The target is a carrier domain of PksJ, a polyketide synthase from Bacillus subtilis. The site spans several helices and adjoining loops, mixing nonpolar side chains with polar and acidic ones.

Target sequence: TSPKNIQDTVFTIWQEVLKTSDIEWDDGFFDVGGDSLLAVTVADRIKHELSCEFSVTDLFEYSTIKNISQYITEQR

The binder is an antibody Fv, which starts as: VH: QVQLQQSGPRLVRPSQTLSLTCAISGDSVSSRMQLWSWIRQSPSRGLEWLGRTLFALQWYNDYAVSVKSRITVNPDTSRNQFTLQLNSVTPEDTALYYCARQELLGHALVFSYWGQGTLVTVSS VL: QSALTQPASVSGSPGQSITISCTGTSSDVRRIDFLSWYQQHPDKAPKVLLYDVSKRASGVSSRFSGSKSGNTASLTISGLQAEDQADYHCSSPARKDRRVFGGGTKLTVL

Predicted structure:
Amino acid sequence: TSPKNIQDTVFTIWQEVLKTSDIEWDDGFFDVGGDSLLAVTVADRIKHELSCEFSVTDLFEYSTIKNISQYITEQR
Amino acid sequence: QVQLQQSGPRLVRPSQTLSLTCAISGDSVSSRMQLWSWIRQSPSRGLEWLGRTLFALQWYNDYAVSVKSRITVNPDTSRNQFTLQLNSVTPEDTALYYCARQELLGHALVFSYWGQGTLVTVSS
Amino acid sequence: QSALTQPASVSGSPGQSITISCTGTSSDVRRIDFLSWYQQHPDKAPKVLLYDVSKRASGVSSRFSGSKSGNTASLTISGLQAEDQADYHCSSPARKDRRVFGGGTKLTVL
């Protein structure tokens, strides 16, 4: 999967879970309405939809769409 | 005010299990948005993050590769503390051990509150 | 060997500015966008100085500033004072090791 496809997938997951499109790719998940409960859903979806290693703690560490996407790209 | 108070033995024999406790006041070990870490410091390796625990609907643990096979971090909500267990220790595990709270500042997880440190010597 | 490389020591005189570098040198830390800096005085636990490369933690003097270029972060201390003599550590998330610290830099104020 290309880096752009990874970014688009992560953006879509955030958009659906947070119920907003008002998200920039360098916004922090927890700054745009995320919380630890929503983080569980987001991490699970990222892990399964992108077939990668990703946990709730990774969402805290890499907290923006930009950084998450790069992290996933670099795993491959 | 958040405070972390460490306790545990200061001398452990090789092959035994190192166990340390970090008691929390002014916060809860199950607080949302907080991660609870163990870090150690030695002259040869500097600061080394060892592992952490986080509560988000359930407990999630995360461990450094170098100790992953030997480490457990256990939260205890009833006593409001978390423990480090490091199995099969060797003299290379001799270090000053810290517990710390991690929290987001901006986009970075930072270690904002630290325990007082416990020097653990592994020696026969 | 750390995925974050710092000089072992730096020195400066009171009133001068000094810079401490921290470079991601391995595939484990390829980017440092979320790098933080900690100050540690002898016999004390580290204390956070900077987060997100350049933002100061609460109560930290404006004499401490941070920047990055490429995969090297820099901590600059201006108007160096005797109490700045301490160890300085950088820290970053890491792909395999999860969370890493640099090797530390001892700052001596002469």

Numbering runs sequentially along each chain and follows no antibody scheme. Every structure and binding effect described here is computed rather than measured. Each mutant is made from, and compared with, the incumbent, the best design so far.

How does heavy-chain p.Arg32Asn/heavy-chain p.Tyr60Val/light-chain p.Pro93Val look for binding? Unremarkable, with predicted binding about the same. Heavy-chain Asn32 trades contact with target Leu37 for a hydrogen bond to Ser36, while the smaller heavy-chain Val60 leaves target Val40 and Val56 and only grazes Thr57. Light-chain Val93 rests against target Glu61 and Tyr62 as proline does. Gains and losses may cancel, and the starting design stays.

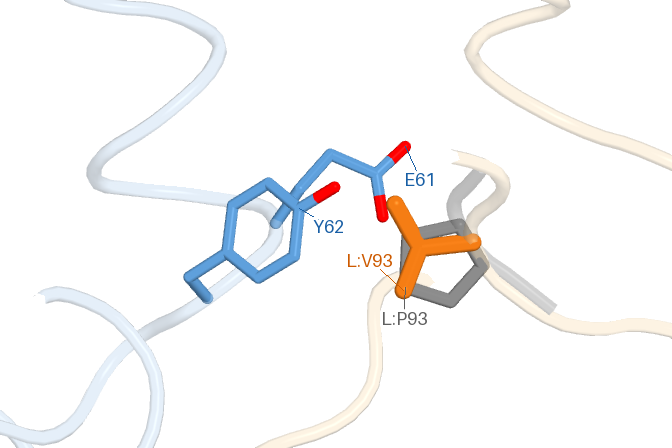
Light-chain p.Pro93Val is shown with the old side chain gray, the new one orange, and target Glu61 and Tyr62 blue. Dashes in these pictures mark polar contacts in a single prediction; a bond that most other predictions lack is treated as absent in the text.

Would you expect heavy-chain p.Leu109Ser to help this binder engage the target? No, it is predicted to hinder engagement severely. In the incumbent, this CDR-H3 leucine lies against target Phe60 and Glu61. The mutant cannot be placed reliably on the target, so its contacts are unknown. A small polar serine probably cannot replace leucine's nonpolar surface, and leucine is retained.

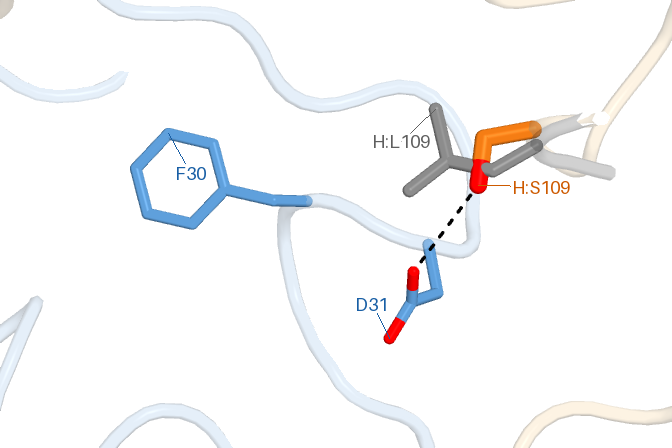
Heavy-chain p.Leu109Ser appears near target Phe30 and Asp31, with the old binder overlaid on the new pose.

Is this a worse binder than the incumbent after light-chain p.Arg99Ile? Yes, it is predicted to bind far worse. The CDR-L3 arginine forms a salt bridge with target Glu61, whereas isoleucine finds no lasting partner. Heavy-chain Leu104 also loses its contact with target Phe60. Leaving the glutamate with less positive charge around it is the likely cost, and arginine stays.

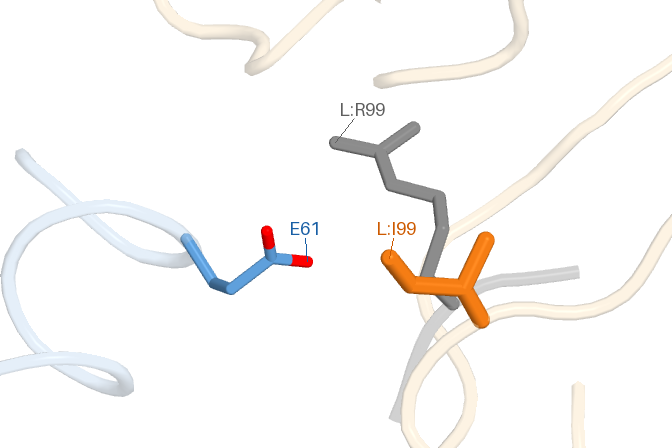
Light-chain p.Arg99Ile is shown with target Glu61.

Is heavy-chain p.Tyr60Trp/heavy-chain p.Leu104Phe/light-chain p.Arg31His neutral as far as binding goes? No, it is computed to be highly detrimental. Both enlarged heavy-chain residues keep their partners, and Phe104 also reaches target Ser63. Light-chain His31 hydrogen-bonds to target Glu74, where arginine bonds to Asn67. Packing is lost elsewhere, including that of heavy-chain Met33 against target Phe60. Crowding is possible, but no single replacement can be blamed, and none is kept.

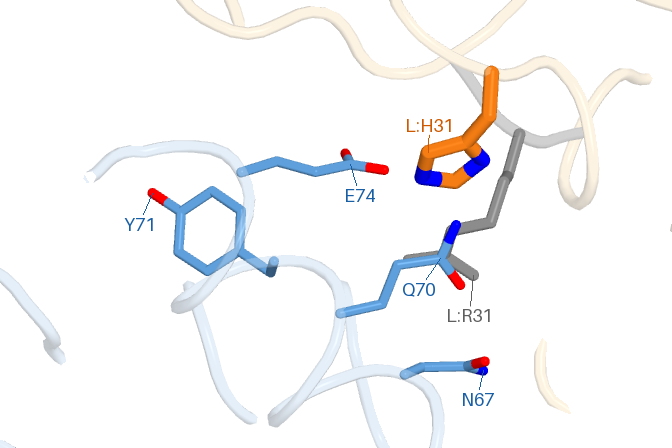
Light-chain p.Arg31His is shown with target Asn67, Gln70, Tyr71 and Glu74.

How does heavy-chain p.His107Gly look for binding? Very poor; predicted binding deteriorates sharply. The CDR-H3 histidine leans on target Thr64, while glycine merely brushes Glu61 and Ser63. Heavy-chain Met33, Arg52 and Leu54 lose packing too. Removing the side chain may both empty a contact and loosen the loop, and the mutant is dropped.

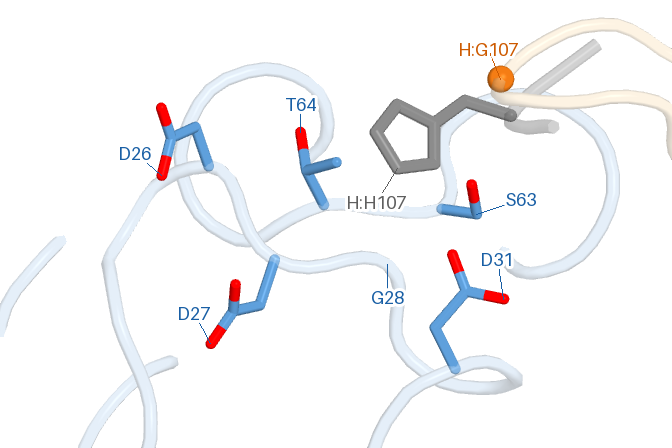
Heavy-chain p.His107Gly is shown among target residues including Asp26, Ser63 and Thr64.

Would you expect heavy-chain p.Met33Asn/light-chain p.Arg95Leu/light-chain p.Arg98Ala to help engagement? Yes, it is predicted to help, and this mutant becomes the incumbent. Heavy-chain Asn33 keeps methionine's contact with target Phe60 but not Phe30. In CDR-L3, Leu95 covers target Tyr71 and Glu74 as arginine does, while Ala98 gives up a salt bridge to target Asp58 and a hydrogen bond to Tyr71. These losses do not explain the gain. Less crowding of positive charge in the loop might, but the replacements act together here.

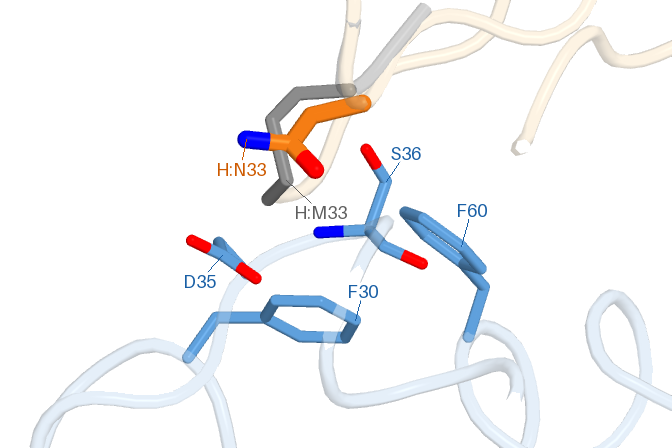
Heavy-chain p.Met33Asn is shown with target Phe30, Asp35, Ser36 and Phe60.

Does heavy-chain p.Arg32Ala leave a worse binder than the incumbent? No, it is modelled to bind slightly better, and it is carried forward. In the incumbent, this CDR-H1 arginine now forms a salt bridge with target Asp35; alanine only skims Ser36. That bridge may not repay the cost of immobilizing a long side chain and stripping water from it.

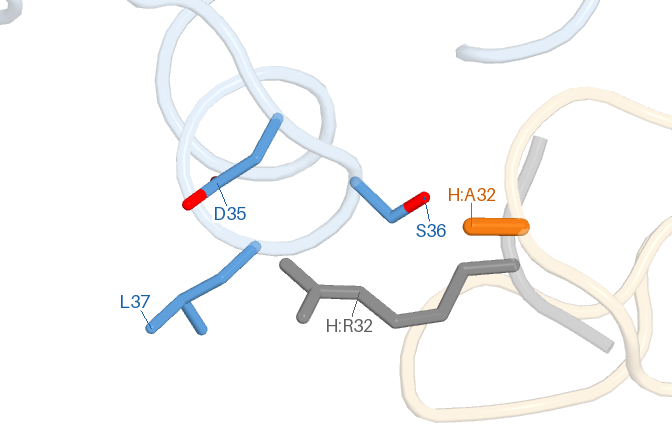
Heavy-chain p.Arg32Ala is shown with target Asp35, Ser36 and Leu37.

Is heavy-chain p.His107Thr a neutral change for binding? No, it is predicted to be slightly beneficial, and it joins the incumbent. Threonine preserves histidine's packing against target Thr64 and adds a backbone hydrogen bond to Ser63. Set beside the glycine result, this suggests that the position needs a side chain against the target's loop, though a compact one will do.

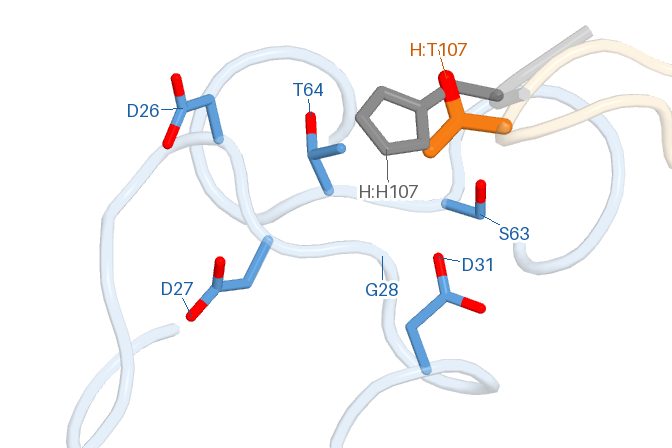
Heavy-chain p.His107Thr is shown among target residues including Asp31, Ser63 and Thr64.

How does heavy-chain p.Leu57Val/light-chain p.Phe34His/light-chain p.Ala57Pro look for binding? Unremarkable, with computed binding essentially unchanged. Heavy-chain Val57 still meets the nonpolar target pair Leu37 and Val40. Light-chain His34 loses phenylalanine's contact with target Tyr62 but adds a hydrogen bond to Asn67. Light-chain position 57 has no stable contact in either form. The incumbent stands.

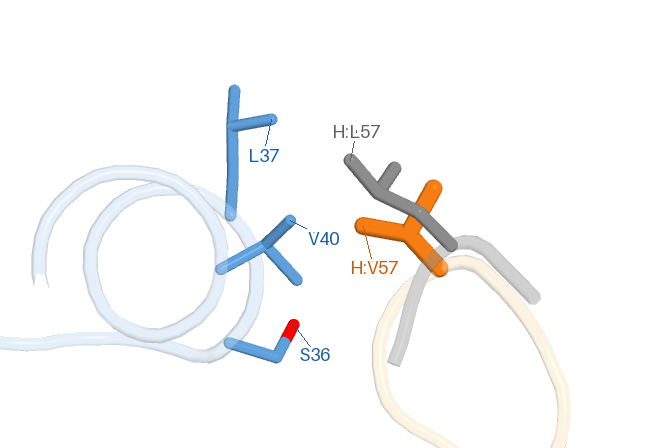
Heavy-chain p.Leu57Val is shown with target Ser36, Leu37 and Val40.

Would you expect heavy-chain p.Gln34Ile to help the binder engage? No, predicted engagement seems unaffected. Neither side chain at this CDR-H1 position makes lasting contact with the target, which probably explains the indifference. Neighbouring heavy-chain Asn33 gains a hydrogen bond to target Ser36 without evident benefit, and glutamine stays.

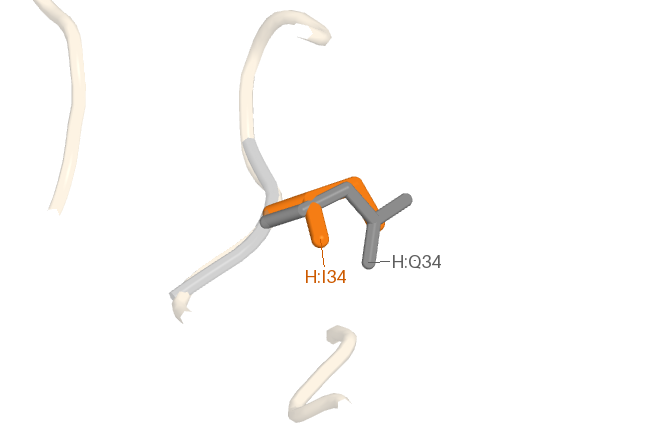
Heavy-chain p.Gln34Ile is shown with no target residue near enough to draw.

Is the binder worse than the incumbent after heavy-chain p.Gln102Met/heavy-chain p.Ala108Lys/light-chain p.Phe34His? No, it is predicted to bind slightly better, and all three are carried forward. In CDR-H3, Met102 grazes target Glu61 as glutamine does, and Lys108 just reaches target Asn67, which alanine does not. Light-chain His34 this time keeps the packing against both target Tyr62 and Asn67. Such small contact changes leave the gain unexplained.

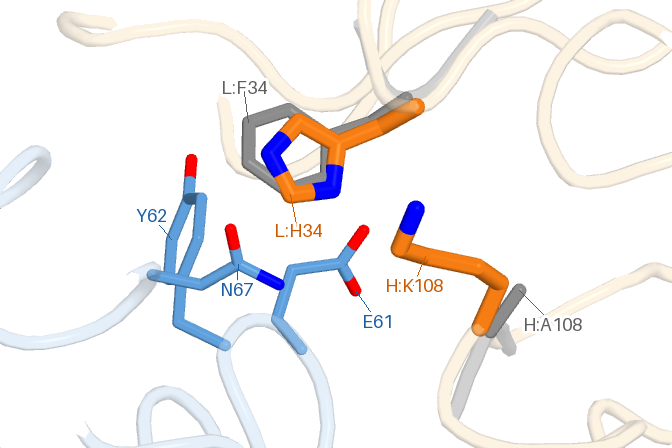
Light-chain p.Phe34His and heavy-chain p.Ala108Lys are shown with target Glu61, Tyr62 and Asn67.

Is heavy-chain p.Leu57Val/heavy-chain p.Met102Gln/light-chain p.Leu95Arg neutral for binding? No, it is predicted to be detrimental, and it is set aside. Both heavy-chain positions keep their contacts. Light-chain Arg95 exchanges leucine's packing against target Tyr71 and Glu74 for a hydrogen bond to the Glu74 backbone, and light-chain Arg31 lets go of target Gln70. The lost packing may matter, though this mutant does not isolate it.

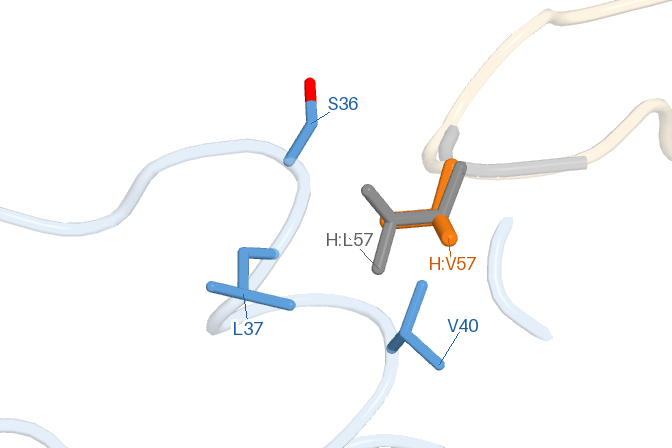
Heavy-chain p.Leu57Val appears beside target Ser36, Leu37 and Val40.

How does light-chain p.Leu95Pro look for binding? Much like the incumbent, with modelled binding unchanged. Leucine lies against target Tyr71 and Glu74, whereas proline only brushes Tyr71. Close packing here therefore seems dispensable, or perhaps proline compensates by stiffening the loop. Leucine remains.

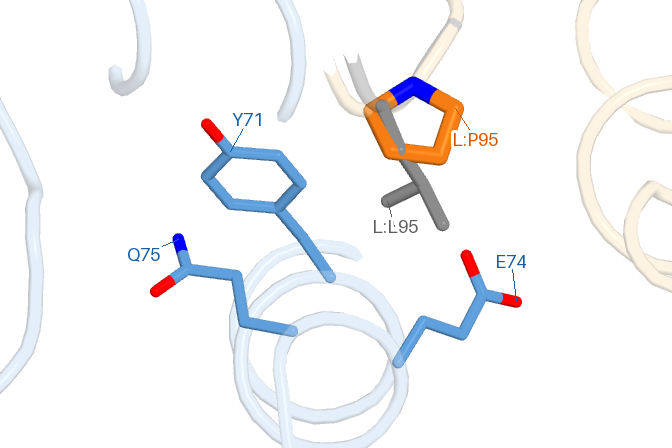
Light-chain p.Leu95Pro is shown with target Tyr71, Glu74 and Gln75.

Would you expect light-chain p.His34Phe to help engagement? No, it is predicted to make little difference, so histidine stays. Either ring at this CDR-L1 position sits against target Tyr62 and Asn67. Because this reverses one part of the earlier three-part gain, that gain more likely comes from heavy-chain Met102, Lys108 or both.

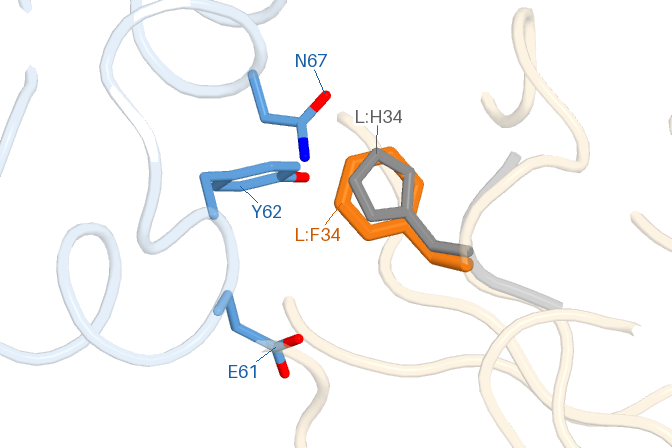
Light-chain p.His34Phe is shown with target Glu61, Tyr62 and Asn67.

Is this a worse binder than the incumbent after light-chain p.Arg31Asn? No, it is expected to bind about the same. Asparagine keeps arginine's hydrogen bond and packing with target Gln70 but loses the salt bridge to Glu74. That charge pair appears to contribute little overall, and the incumbent is unchanged.

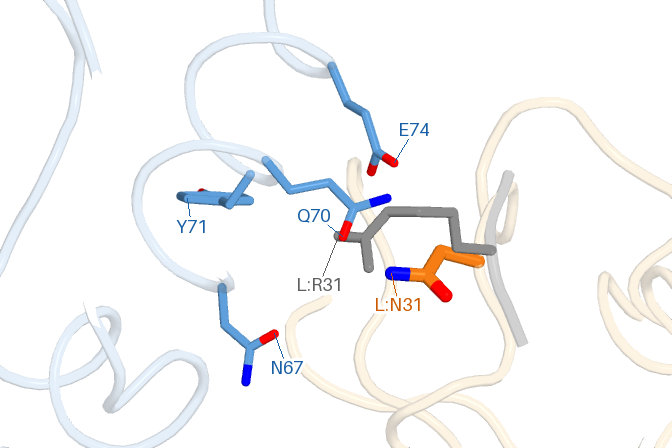
Light-chain p.Arg31Asn is shown with target Asn67, Gln70, Tyr71 and Glu74.

Is heavy-chain p.Leu54Tyr/light-chain p.His34Tyr/light-chain p.Leu95Tyr neutral as far as binding goes? No, it is computed to be strongly detrimental, and it is discarded. In CDR-H2, Tyr54 gains hydrogen bonds to target Thr57 but loses leucine's contact with Phe60. Light-chain Tyr34 and Tyr95 keep the existing packing and add hydrogen bonds to target Asn67 and Glu74, respectively. Elsewhere, heavy-chain Leu35 parts from target Thr57, and light-chain Pro93 from target Glu61. The combined bulk may disturb the fit more than the new bonds can repay.

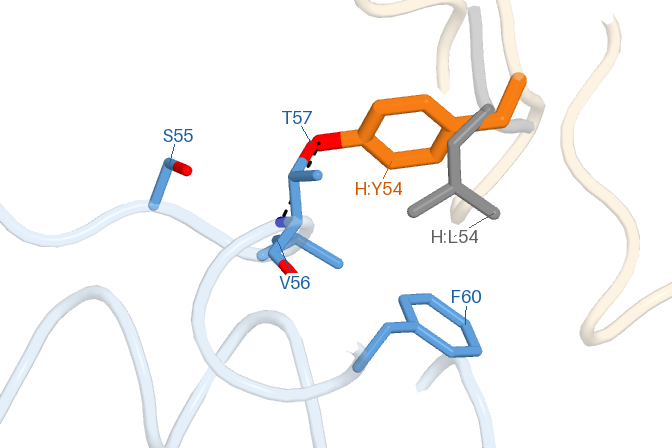
Heavy-chain p.Leu54Tyr is shown with target Ser55, Val56, Thr57 and Phe60.

How does light-chain p.Leu95Asn look for binding? A little poor; predicted binding slips slightly, and leucine stays. Asparagine makes only glancing contact with target Tyr71 and Glu74, where leucine sits closely. Since proline also loses that packing without a penalty, the cost may lie in placing a polar amide beside the target's aromatic ring.

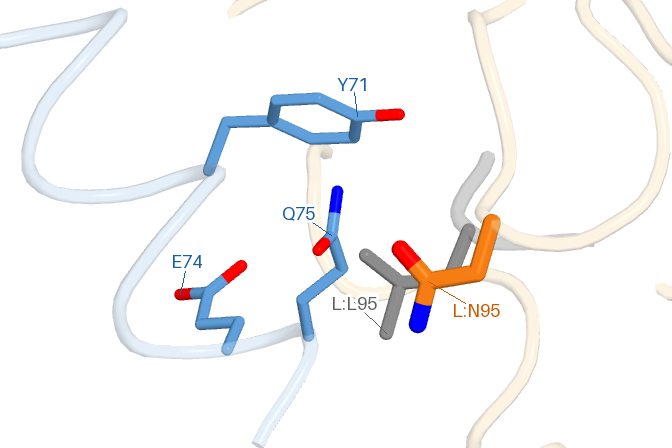
Light-chain p.Leu95Asn is shown with target Tyr71, Glu74 and Gln75.

Which design comes out best overall? It carries heavy-chain p.Arg32Ala/p.Met33Asn/p.Gln102Met/p.His107Thr/p.Ala108Lys and light-chain p.Phe34His/p.Arg95Leu/p.Arg98Ala. It is predicted to bind far better than the starting design, and its interface is modelled with confidence.

Its sequence is: VH: QVQLQQSGPRLVRPSQTLSLTCAISGDSVSSANQLWSWIRQSPSRGLEWLGRTLFALQWYNDYAVSVKSRITVNPDTSRNQFTLQLNSVTPEDTALYYCARMELLGTKLVFSYWGQGTLVTVSS VL: QSALTQPASVSGSPGQSITISCTGTSSDVRRIDHLSWYQQHPDKAPKVLLYDVSKRASGVSSRFSGSKSGNTASLTISGLQAEDQADYHCSSPALKDARVFGGGTKLTVL

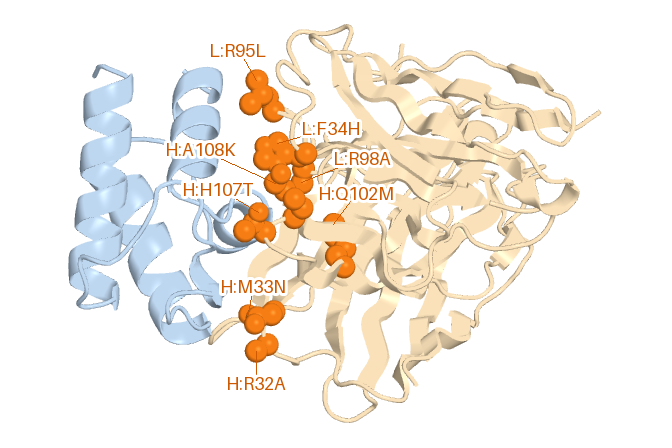
The whole final complex is shown with the target pale blue, the binder pale orange, and side chains that differ from the start as orange spheres.

What does this target want from a binder? The predictions favor nonpolar cover for target Phe60 and positive charge beside target Glu61. Heavy-chain Leu35, Leu54, Leu104 and Leu109 surround the phenylalanine, while heavy-chain Arg52 and light-chain Arg99 pair with the glutamate. Of these, single replacements support heavy-chain Leu109 and light-chain Arg99 most directly. Heavy-chain position 107 needs a side chain against target Thr64, with threonine slightly ahead of histidine.

The predictions allow more freedom elsewhere on the light chain: histidine or phenylalanine at 34, arginine or asparagine at 31, and preferably a nonpolar leucine or proline at 95. Salt bridges to target Asp35, Asp58 and Glu74 appear dispensable. The changes to avoid are a small polar residue at heavy-chain 109, glycine at heavy-chain 107, loss of the arginine at light-chain 99, and several larger aromatic side chains at once, even when they bring new hydrogen bonds.